Tuning a nanobody against the P2 subunit of phenol 2-monooxygenase

An isoleucine on a beta strand is the landmark of this site on the P2 subunit of Pseudomonas phenol 2-monooxygenase, and the hydrophobic side chains of the starting nanobody's CDR3 gather around it. Nothing here has been tested at the bench: the structures and all effects on binding are computed.

Target: MSLVFIVLQDNDNARYLVEGIVEDNPQAKVLHQPALIRIEAENRLEIRRDTMEEKFGRTWDVQEMLVDVITIGGNVDEDEERFVLEWKN

Starting nanobody: QVQLQESGGGLVQPGGSLRLSCAASGSTVNIKSAGWYRQAPGKQREPVAISLNENYPLYAEPVKGRFTISRDNAQNKVYLQMNSLKPEDTAVYYCWLFDGSTEEISWGQGTQVTVSS

Predicted starting complex, target first:
Amino acid sequence: MSLVFIVLQDNDNARYLVEGIVEDNPQAKVLHQPALIRIEAENRLEIRRDTMEEKFGRTWDVQEMLVDVITIGGNVDEDEERFVLEWKN
Amino acid sequence: QVQLQESGGGLVQPGGSLRLSCAASGSTVNIKSAGWYRQAPGKQREPVAISLNENYPLYAEPVKGRFTISRDNAQNKVYLQMNSLKPEDTAVYYCWLFDGSTEEISWGQGTQVTVSS
Repeated sequence: MSLVFIVLQDNDNARYLVEGIVEDNPQAKVLHQPALIRIEAENRLEIRRDTMEEKFGRTWDVQEMLVDVITIGGNVDEDEERFVLEWKN
Repeated sequence: QVQLQESGGGLVQPGGSLRLSCAASGSTVNIKSAGWYRQAPGKQREPVAISLNENYPLYAEPVKGRFTISRDNAQNKVYLQMNSLKPEDTAVYYCWLFDGSTEEISWGQGTQVTVSS
């Protein structure tokens, strides 16, 4: 079992991120802590640009996570459509 | 409990370079992620760069290609190399760090960067 995760600042913008992440990763767990939101899943977490554009109601780019993201656990595999966290041996 | 101290700010001409340093001290420091924010007079604080882990930096669009975030986990330092500086980069620059052991965020006091001819 290899958990991947992302930790976000708990602000209004991050709530859109959480909604989009949960939609595309239905088995992910969302953990609320003081001022932080942790999202974790086994093996893989995928963040999709099209889902985020729907949630934000505008164009969205993975660089916009800069505003909210604190840290991640997993190796990043990214292209124009998605940002994926996985552990690779 | 982690305490951060920025240094390396100052006055520089347009097109010049500066390297900001952020030294972390305290109990056992374990840098999981770290980053830089800036705030210009009369403006909102904005993110500049973040090192999400050792291998994944993110940059704000205005600084891409000009700024490079790096870190030295052995010395508990985080750096921001700023090249091709512009007057609009003038701001107080703050470092922050997320400690992997305590899972807490620490903020520095800030260092002034002024880009003017």

Numbering runs sequentially along each chain, not by an antibody scheme. The landmark is the target's Ile70, in a strand that continues through Thr71 and Ile72, near a helix bearing Gln63 and Leu66. Every substitution is made in the nanobody, on the best design so far.

Round 1. S33D changes a CDR1 serine that hydrogen bonds to the backbone of the target's Ile70 and rests against Thr71. Predicted binding with S33D worsens sharply. The variant has no reliable docked structure. Aspartate probably suffers from burying a charge and from having no hydroxyl to donate a hydrogen bond.

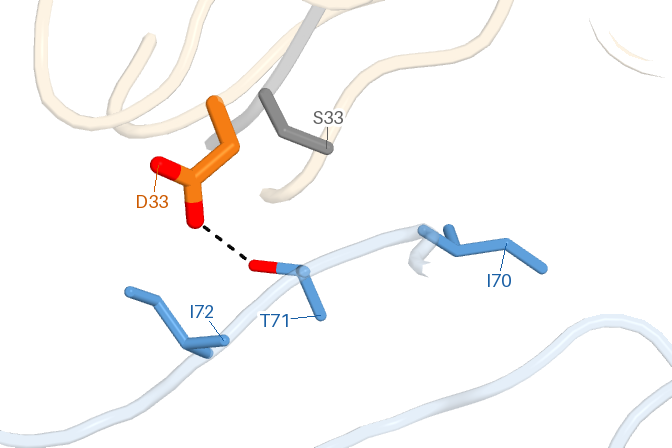
S33D beside the target's Ile70, Thr71 and Ile72, with the old side chain gray, the new one orange and target residues blue. Each close-up shows one of several predicted models, with close polar atoms joined by dashes; a bond that most other predictions lack is treated as absent in the text.

Round 2. L58E replaces a CDR2 leucine lying against Gln63 and Leu66 of the target helix. Compared with the best design so far, still the starting one, this binder shows a large loss of predicted affinity. Its placement is uncertain, but a carboxylate is presumably a poor partner for the greasy Leu66.

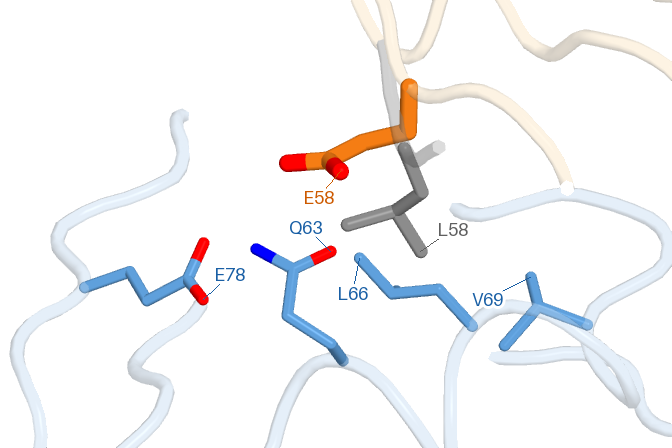
L58E with the target's Gln63, Leu66, Val69 and Glu78.

Round 3. S33W puts tryptophan in place of the serine that meets the target's Ile70 backbone and Thr71. Put simply, S33W is expected to make this binder stick less tightly. No dependable pose emerges. The indole is probably too bulky for a spot so close to the strand.

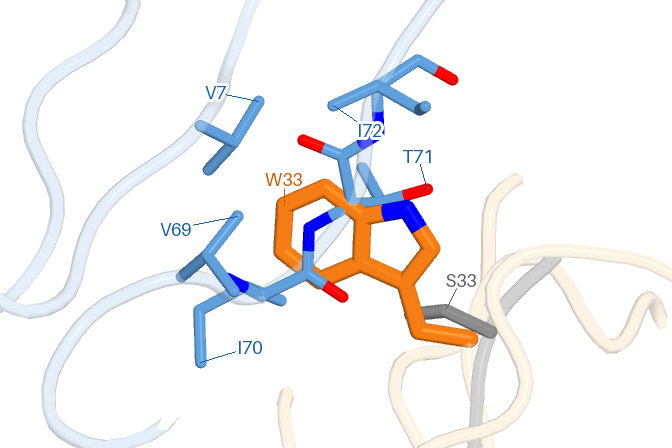
S33W laid onto the earlier design's pose, near the target's Val69, Ile70, Thr71 and Ile72.

Round 4. S33A removes the hydroxyl through which that serine bonds to the target's Ile70. The variant's affinity is estimated to be far lower than that of the best design so far. The model cannot place it with confidence. Since alanine should fit easily, the missing hydroxyl is the likely cause.

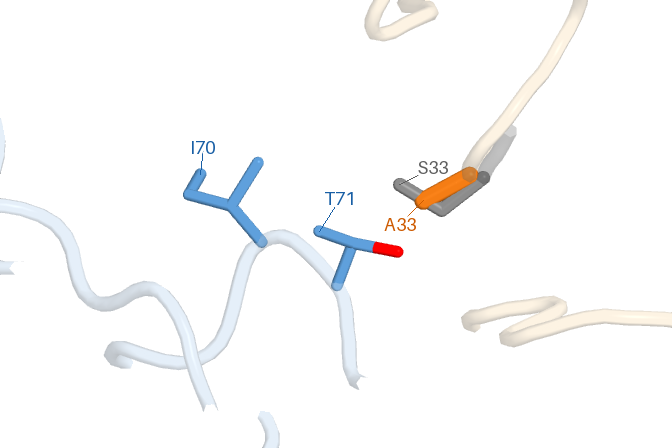
S33A superimposed on the earlier pose, beside the target's Ile70 and Thr71.

Round 5. Y56R swaps out a CDR2 tyrosine that leans on the target's Val76 and Phe83 and hydrogen bonds to Glu78. Binding with Y56R is predicted to worsen. There is no trustworthy pose to inspect. Arginine could in principle pair with Glu78, but that apparently does not make up for losing the ring against the hydrophobic residues.

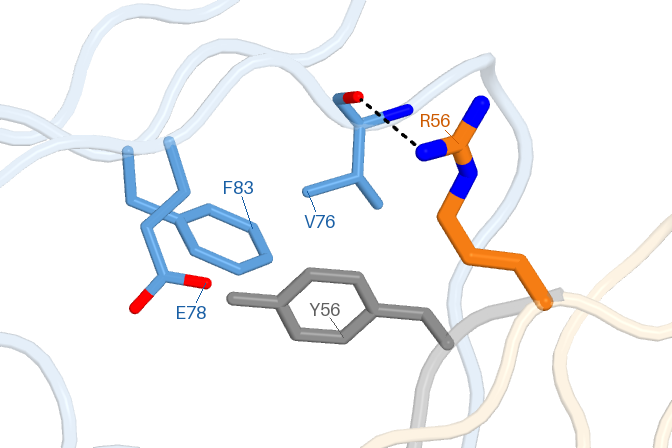
Y56R with the target's Val76, Glu78 and Phe83.

Round 6. P57S alters a CDR2 proline that makes no steady contact with the target. Against the best design so far, the binder carrying P57S shows a gain in computed affinity, and it is carried forward. Ser57 only grazes the target's Gln63, while the nanobody's Leu52 now nestles against Thr71. The benefit may be indirect, with the loop settling better once proline's constraint is gone.

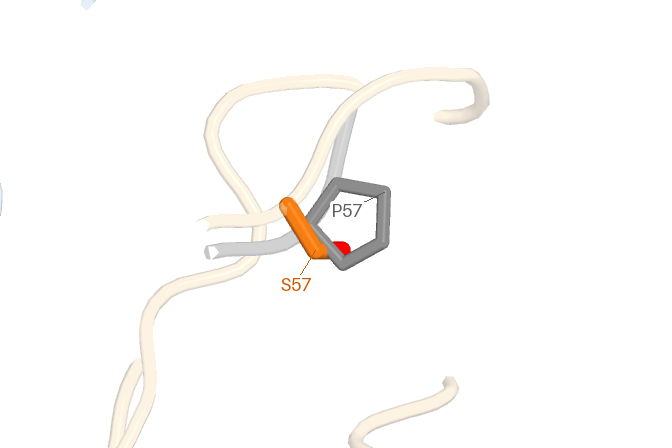
P57S, with no target residue close enough to be drawn.

Round 7. F98I changes a CDR3 phenylalanine that covers the target's Ile70 and Thr71. In short, the model has this binder sticking far less tightly. Its docking is unresolved. Isoleucine is also hydrophobic, so the ring's reach and flat face are probably what count.

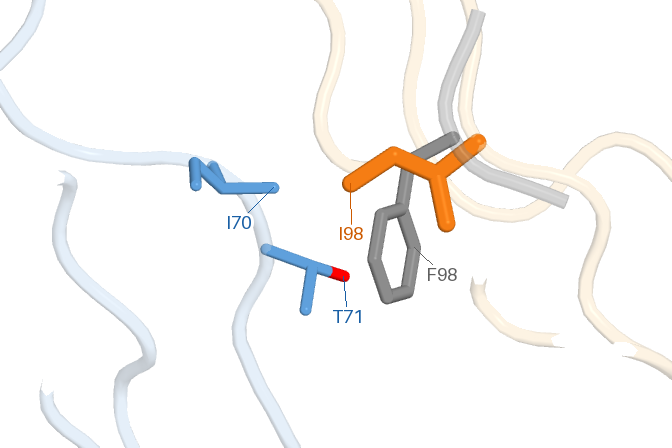
F98I laid onto the earlier pose, by the target's Ile70 and Thr71.

Round 8. L58H replaces the leucine that now touches Val62, Gln63, Met65 and Leu66 of the target helix. Estimated affinity falls far below that of the best design so far. His58 keeps contact with Gln63 and Leu66 and adds a hydrogen bond to Gln63, but leaves Val62 and Met65. Although the nanobody's Leu52 and Tyr56 gain contacts, its Pro47 and Ile50 lose Leu66, and Lys32 loses its bond to the Ile72 backbone. As with glutamate, a polar group seems a bad trade for leucine's hydrophobic fit.

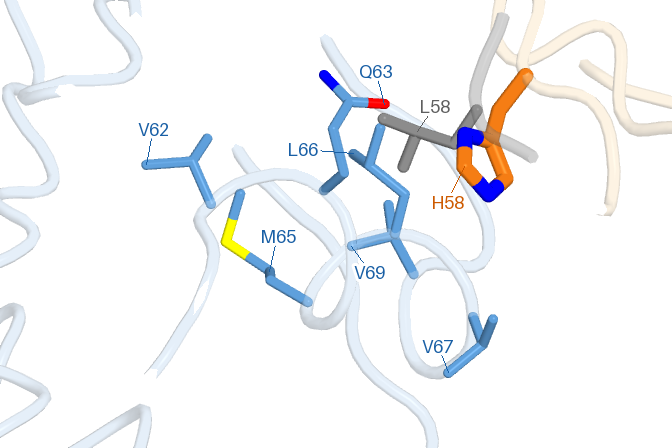
L58H with target residues including Val62, Gln63, Met65 and Leu66.

Round 9. L52M lengthens a CDR2 side chain that sits against the target's Val69, Thr71 and Ile72. Predicted binding with L52M holds about level, and leucine stays. Met52 keeps Val69 and Ile72, reaches Met65 and forms backbone hydrogen bonds to Thr71 and Ile72, while neighboring Asn53 engages Ile72 and Gly74. In exchange, the nanobody loses the bonds from Lys32 to Ile72 and from Tyr37 to Gln9, along with Ile50's contact with Val69. Gains and losses appear to cancel.

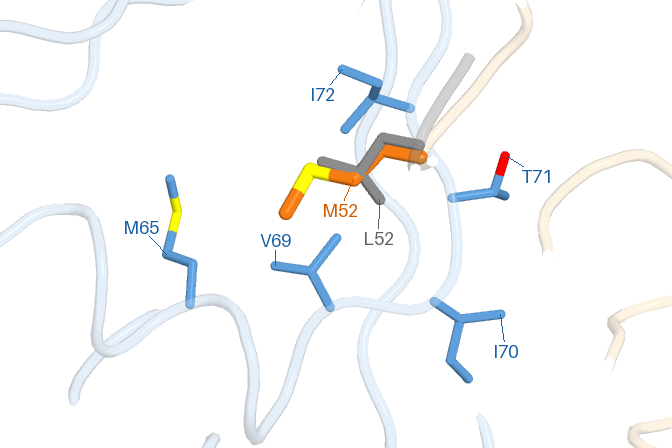
L52M among the target's Met65, Val69, Thr71 and Ile72.

Round 10. S33T adds a methyl group to the serine bonded to the target's Ile70 backbone and touching Thr71. Relative to the best design so far, this binder gains predicted affinity, so S33T joins P57S. Thr33 fits against Ile70 and Thr71, and its hydrogen bond now goes to Thr71. The nanobody's Lys32 picks up the target's Phe5, while Ile50 loses Ile70 and Leu52 loses Thr71. Unlike aspartate, tryptophan or alanine, threonine keeps a small hydroxyl-bearing side chain, and its methyl probably improves the fit.

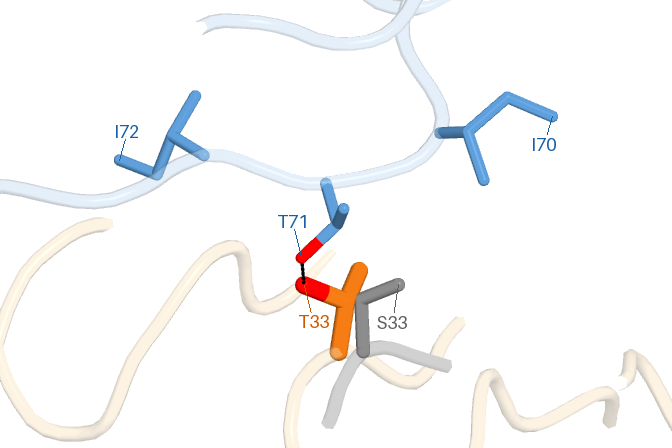
S33T beside the target's Ile70, Thr71 and Ile72.

Round 11. S57T adds a methyl to the CDR2 serine that just brushes the target's Gln63. Put simply, S57T is predicted to loosen the binder's grip. Thr57 has no steady target contact, though the nanobody's Lys64 regains Gln63. The contacts do not explain the loss; perhaps a beta-branched residue restricts the loop, as proline may have.

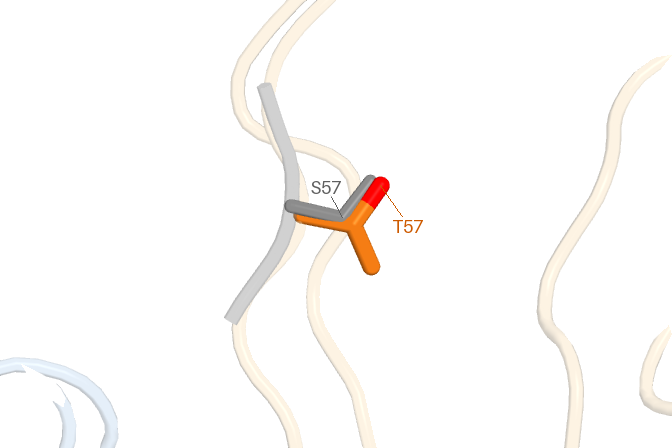
S57T, with no target residue near enough to show.

Round 12. L52I moves the branch point of the leucine lying on the target's Val69 and Ile72. The variant's affinity is estimated to be far lower than that of the best design so far. No convincing pose is found. With size and hydrophobicity nearly unchanged, branching next to the backbone is the likely problem, and both leucine and methionine avoid it.

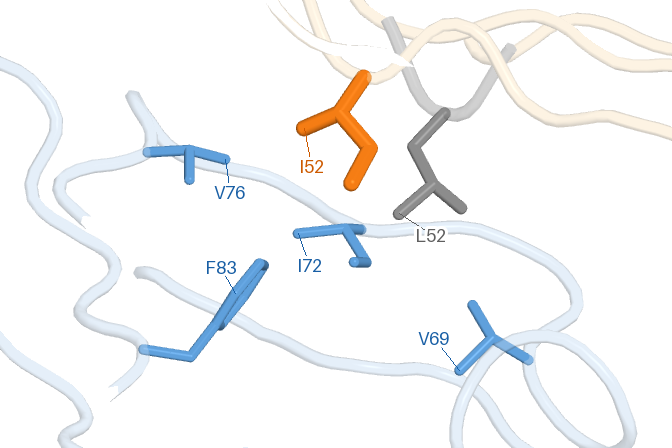
L52I with the target's Val69, Ile72, Val76 and Phe83.

Round 13. K32Y replaces a CDR1 lysine that lies along the target's Phe5 and hydrogen bonds to the Ile72 backbone. Modelled binding with K32Y worsens. Tyr32 makes neither interaction and only skims Thr71. The rigid ring presumably cannot follow lysine's path to the backbone.

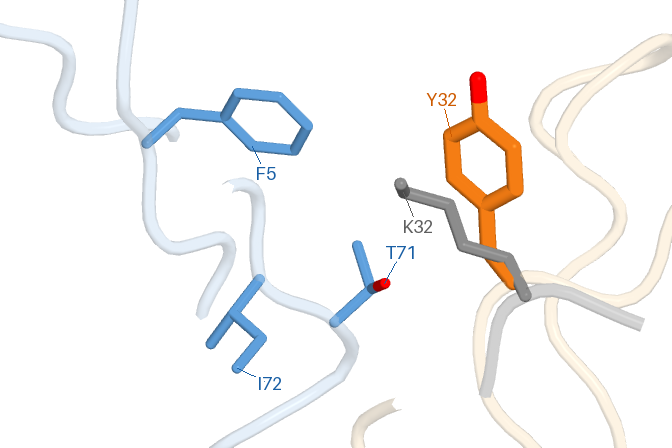
K32Y near the target's Phe5, Thr71 and Ile72.

Round 14. L52T puts threonine where leucine meets the target's Val69 and Ile72. Compared with the best design so far, the binder carrying L52T shows a large loss of predicted affinity. Its position on the target is uncertain. Threonine shares isoleucine's beta branch and is also shorter and more polar, which likely suits this hydrophobic patch poorly.

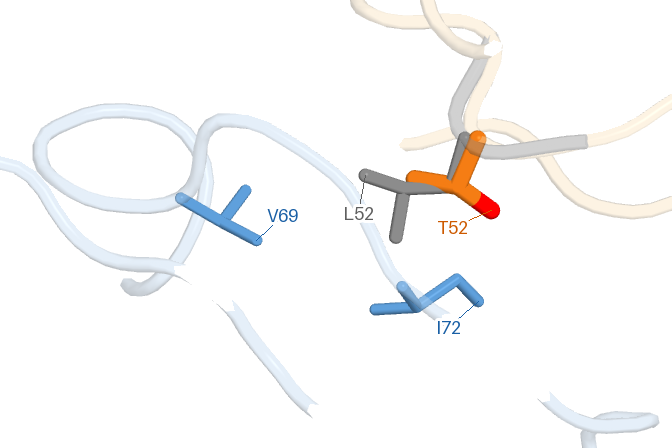
L52T superimposed on the earlier pose, beside the target's Val69 and Ile72.

Round 15. Y56K replaces the tyrosine that rests on the target's Val76, Glu78 and Phe83 and hydrogen bonds to Glu78. In plain terms, this binder is expected to stick much less tightly. The model settles on no reliable arrangement. Together with arginine, lysine suggests that a positive charge near Glu78 cannot stand in for the aromatic ring.

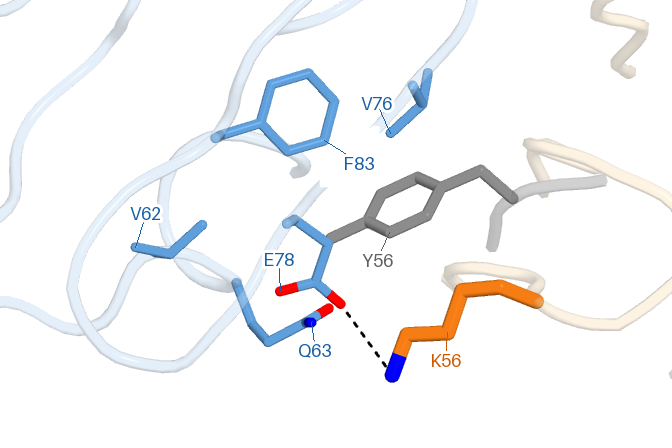
Y56K with target residues including Val76, Glu78 and Phe83.

Round 16. I50K changes a CDR2 isoleucine whose remaining contact is the target's Leu66. The variant's affinity is estimated to be higher than that of the best design so far, and I50K is kept alongside S33T and P57S. Lys50 still lies against Leu66 and adds hydrogen bonds to the backbone of Leu66 and Val69. Its carbon chain probably preserves the hydrophobic contact while its amine reaches free carbonyls at the end of the helix.

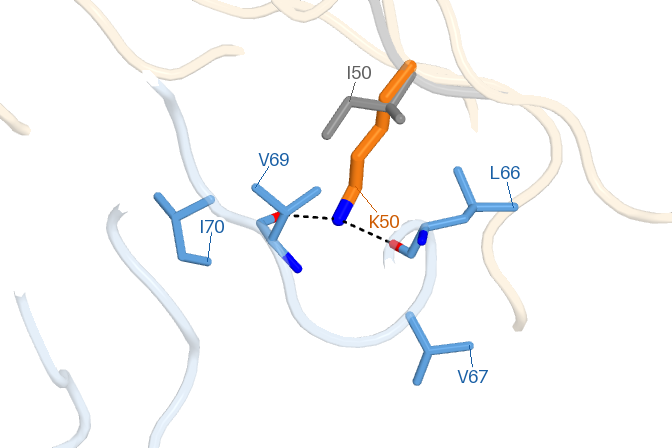
I50K with the target's Leu66, Val67, Val69 and Ile70.

Round 17. N53L replaces a CDR2 asparagine that hydrogen bonds to the backbone of the target's Gly74. Binding with N53L is computed to worsen. Leu53 touches Ile72 but cannot make that bond, and the nanobody's Thr33 loses contact with Ile70. The new hydrophobic contact apparently does not repay these losses.

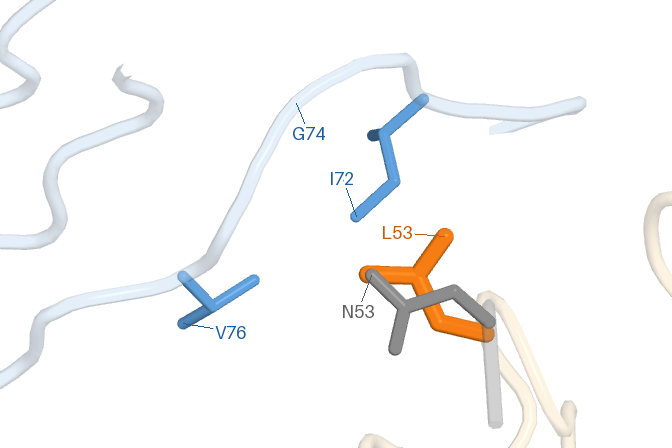
N53L beside the target's Ile72, Gly74 and Val76.

The best design overall is the one from round 16, S33T+I50K+P57S. It is predicted to bind far better than the starting nanobody, with a confidently modelled interface.

Final nanobody: QVQLQESGGGLVQPGGSLRLSCAASGSTVNIKTAGWYRQAPGKQREPVAKSLNENYSLYAEPVKGRFTISRDNAQNKVYLQMNSLKPEDTAVYYCWLFDGSTEEISWGQGTQVTVSS

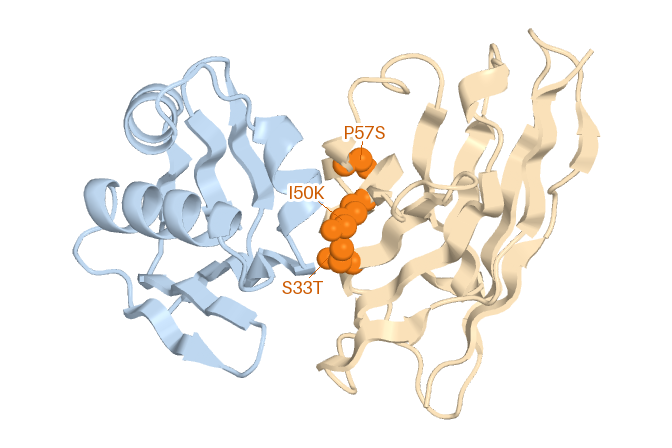
The whole final complex, target pale blue and nanobody pale orange, with the S33T, I50K and P57S side chains as orange spheres.

The predictions favor a binder that covers this target's hydrophobic side chains and also hydrogen bonds to its exposed backbone. For the cover, they favor Phe98 over the target's Ile70 and Thr71, flanked by the untested Trp96 and Ile105. They also favor leucine or methionine at 52 against Val69 and Ile72, Leu58 against the helix at Leu66, and Tyr56 spanning Val76, Phe83 and Glu78.

For the hydrogen bonds, they favor a small hydroxyl-bearing residue at nanobody position 33, with threonine ahead of serine. Lys32, Lys50 and Asn53 supply donors for the target backbone at Ile72, at Leu66 and Val69, and at Gly74, respectively. Position 57 hardly meets the target, yet does best as serine among the residues tried.

The predictions disfavor beta branching at 52, polar or charged residues at 58, and trading the ring for a positive charge at 56 or for isoleucine at 98. They likewise argue against losing the hydroxyl at 33 or putting hydrophobic bulk in place of the donors at 32 and 53.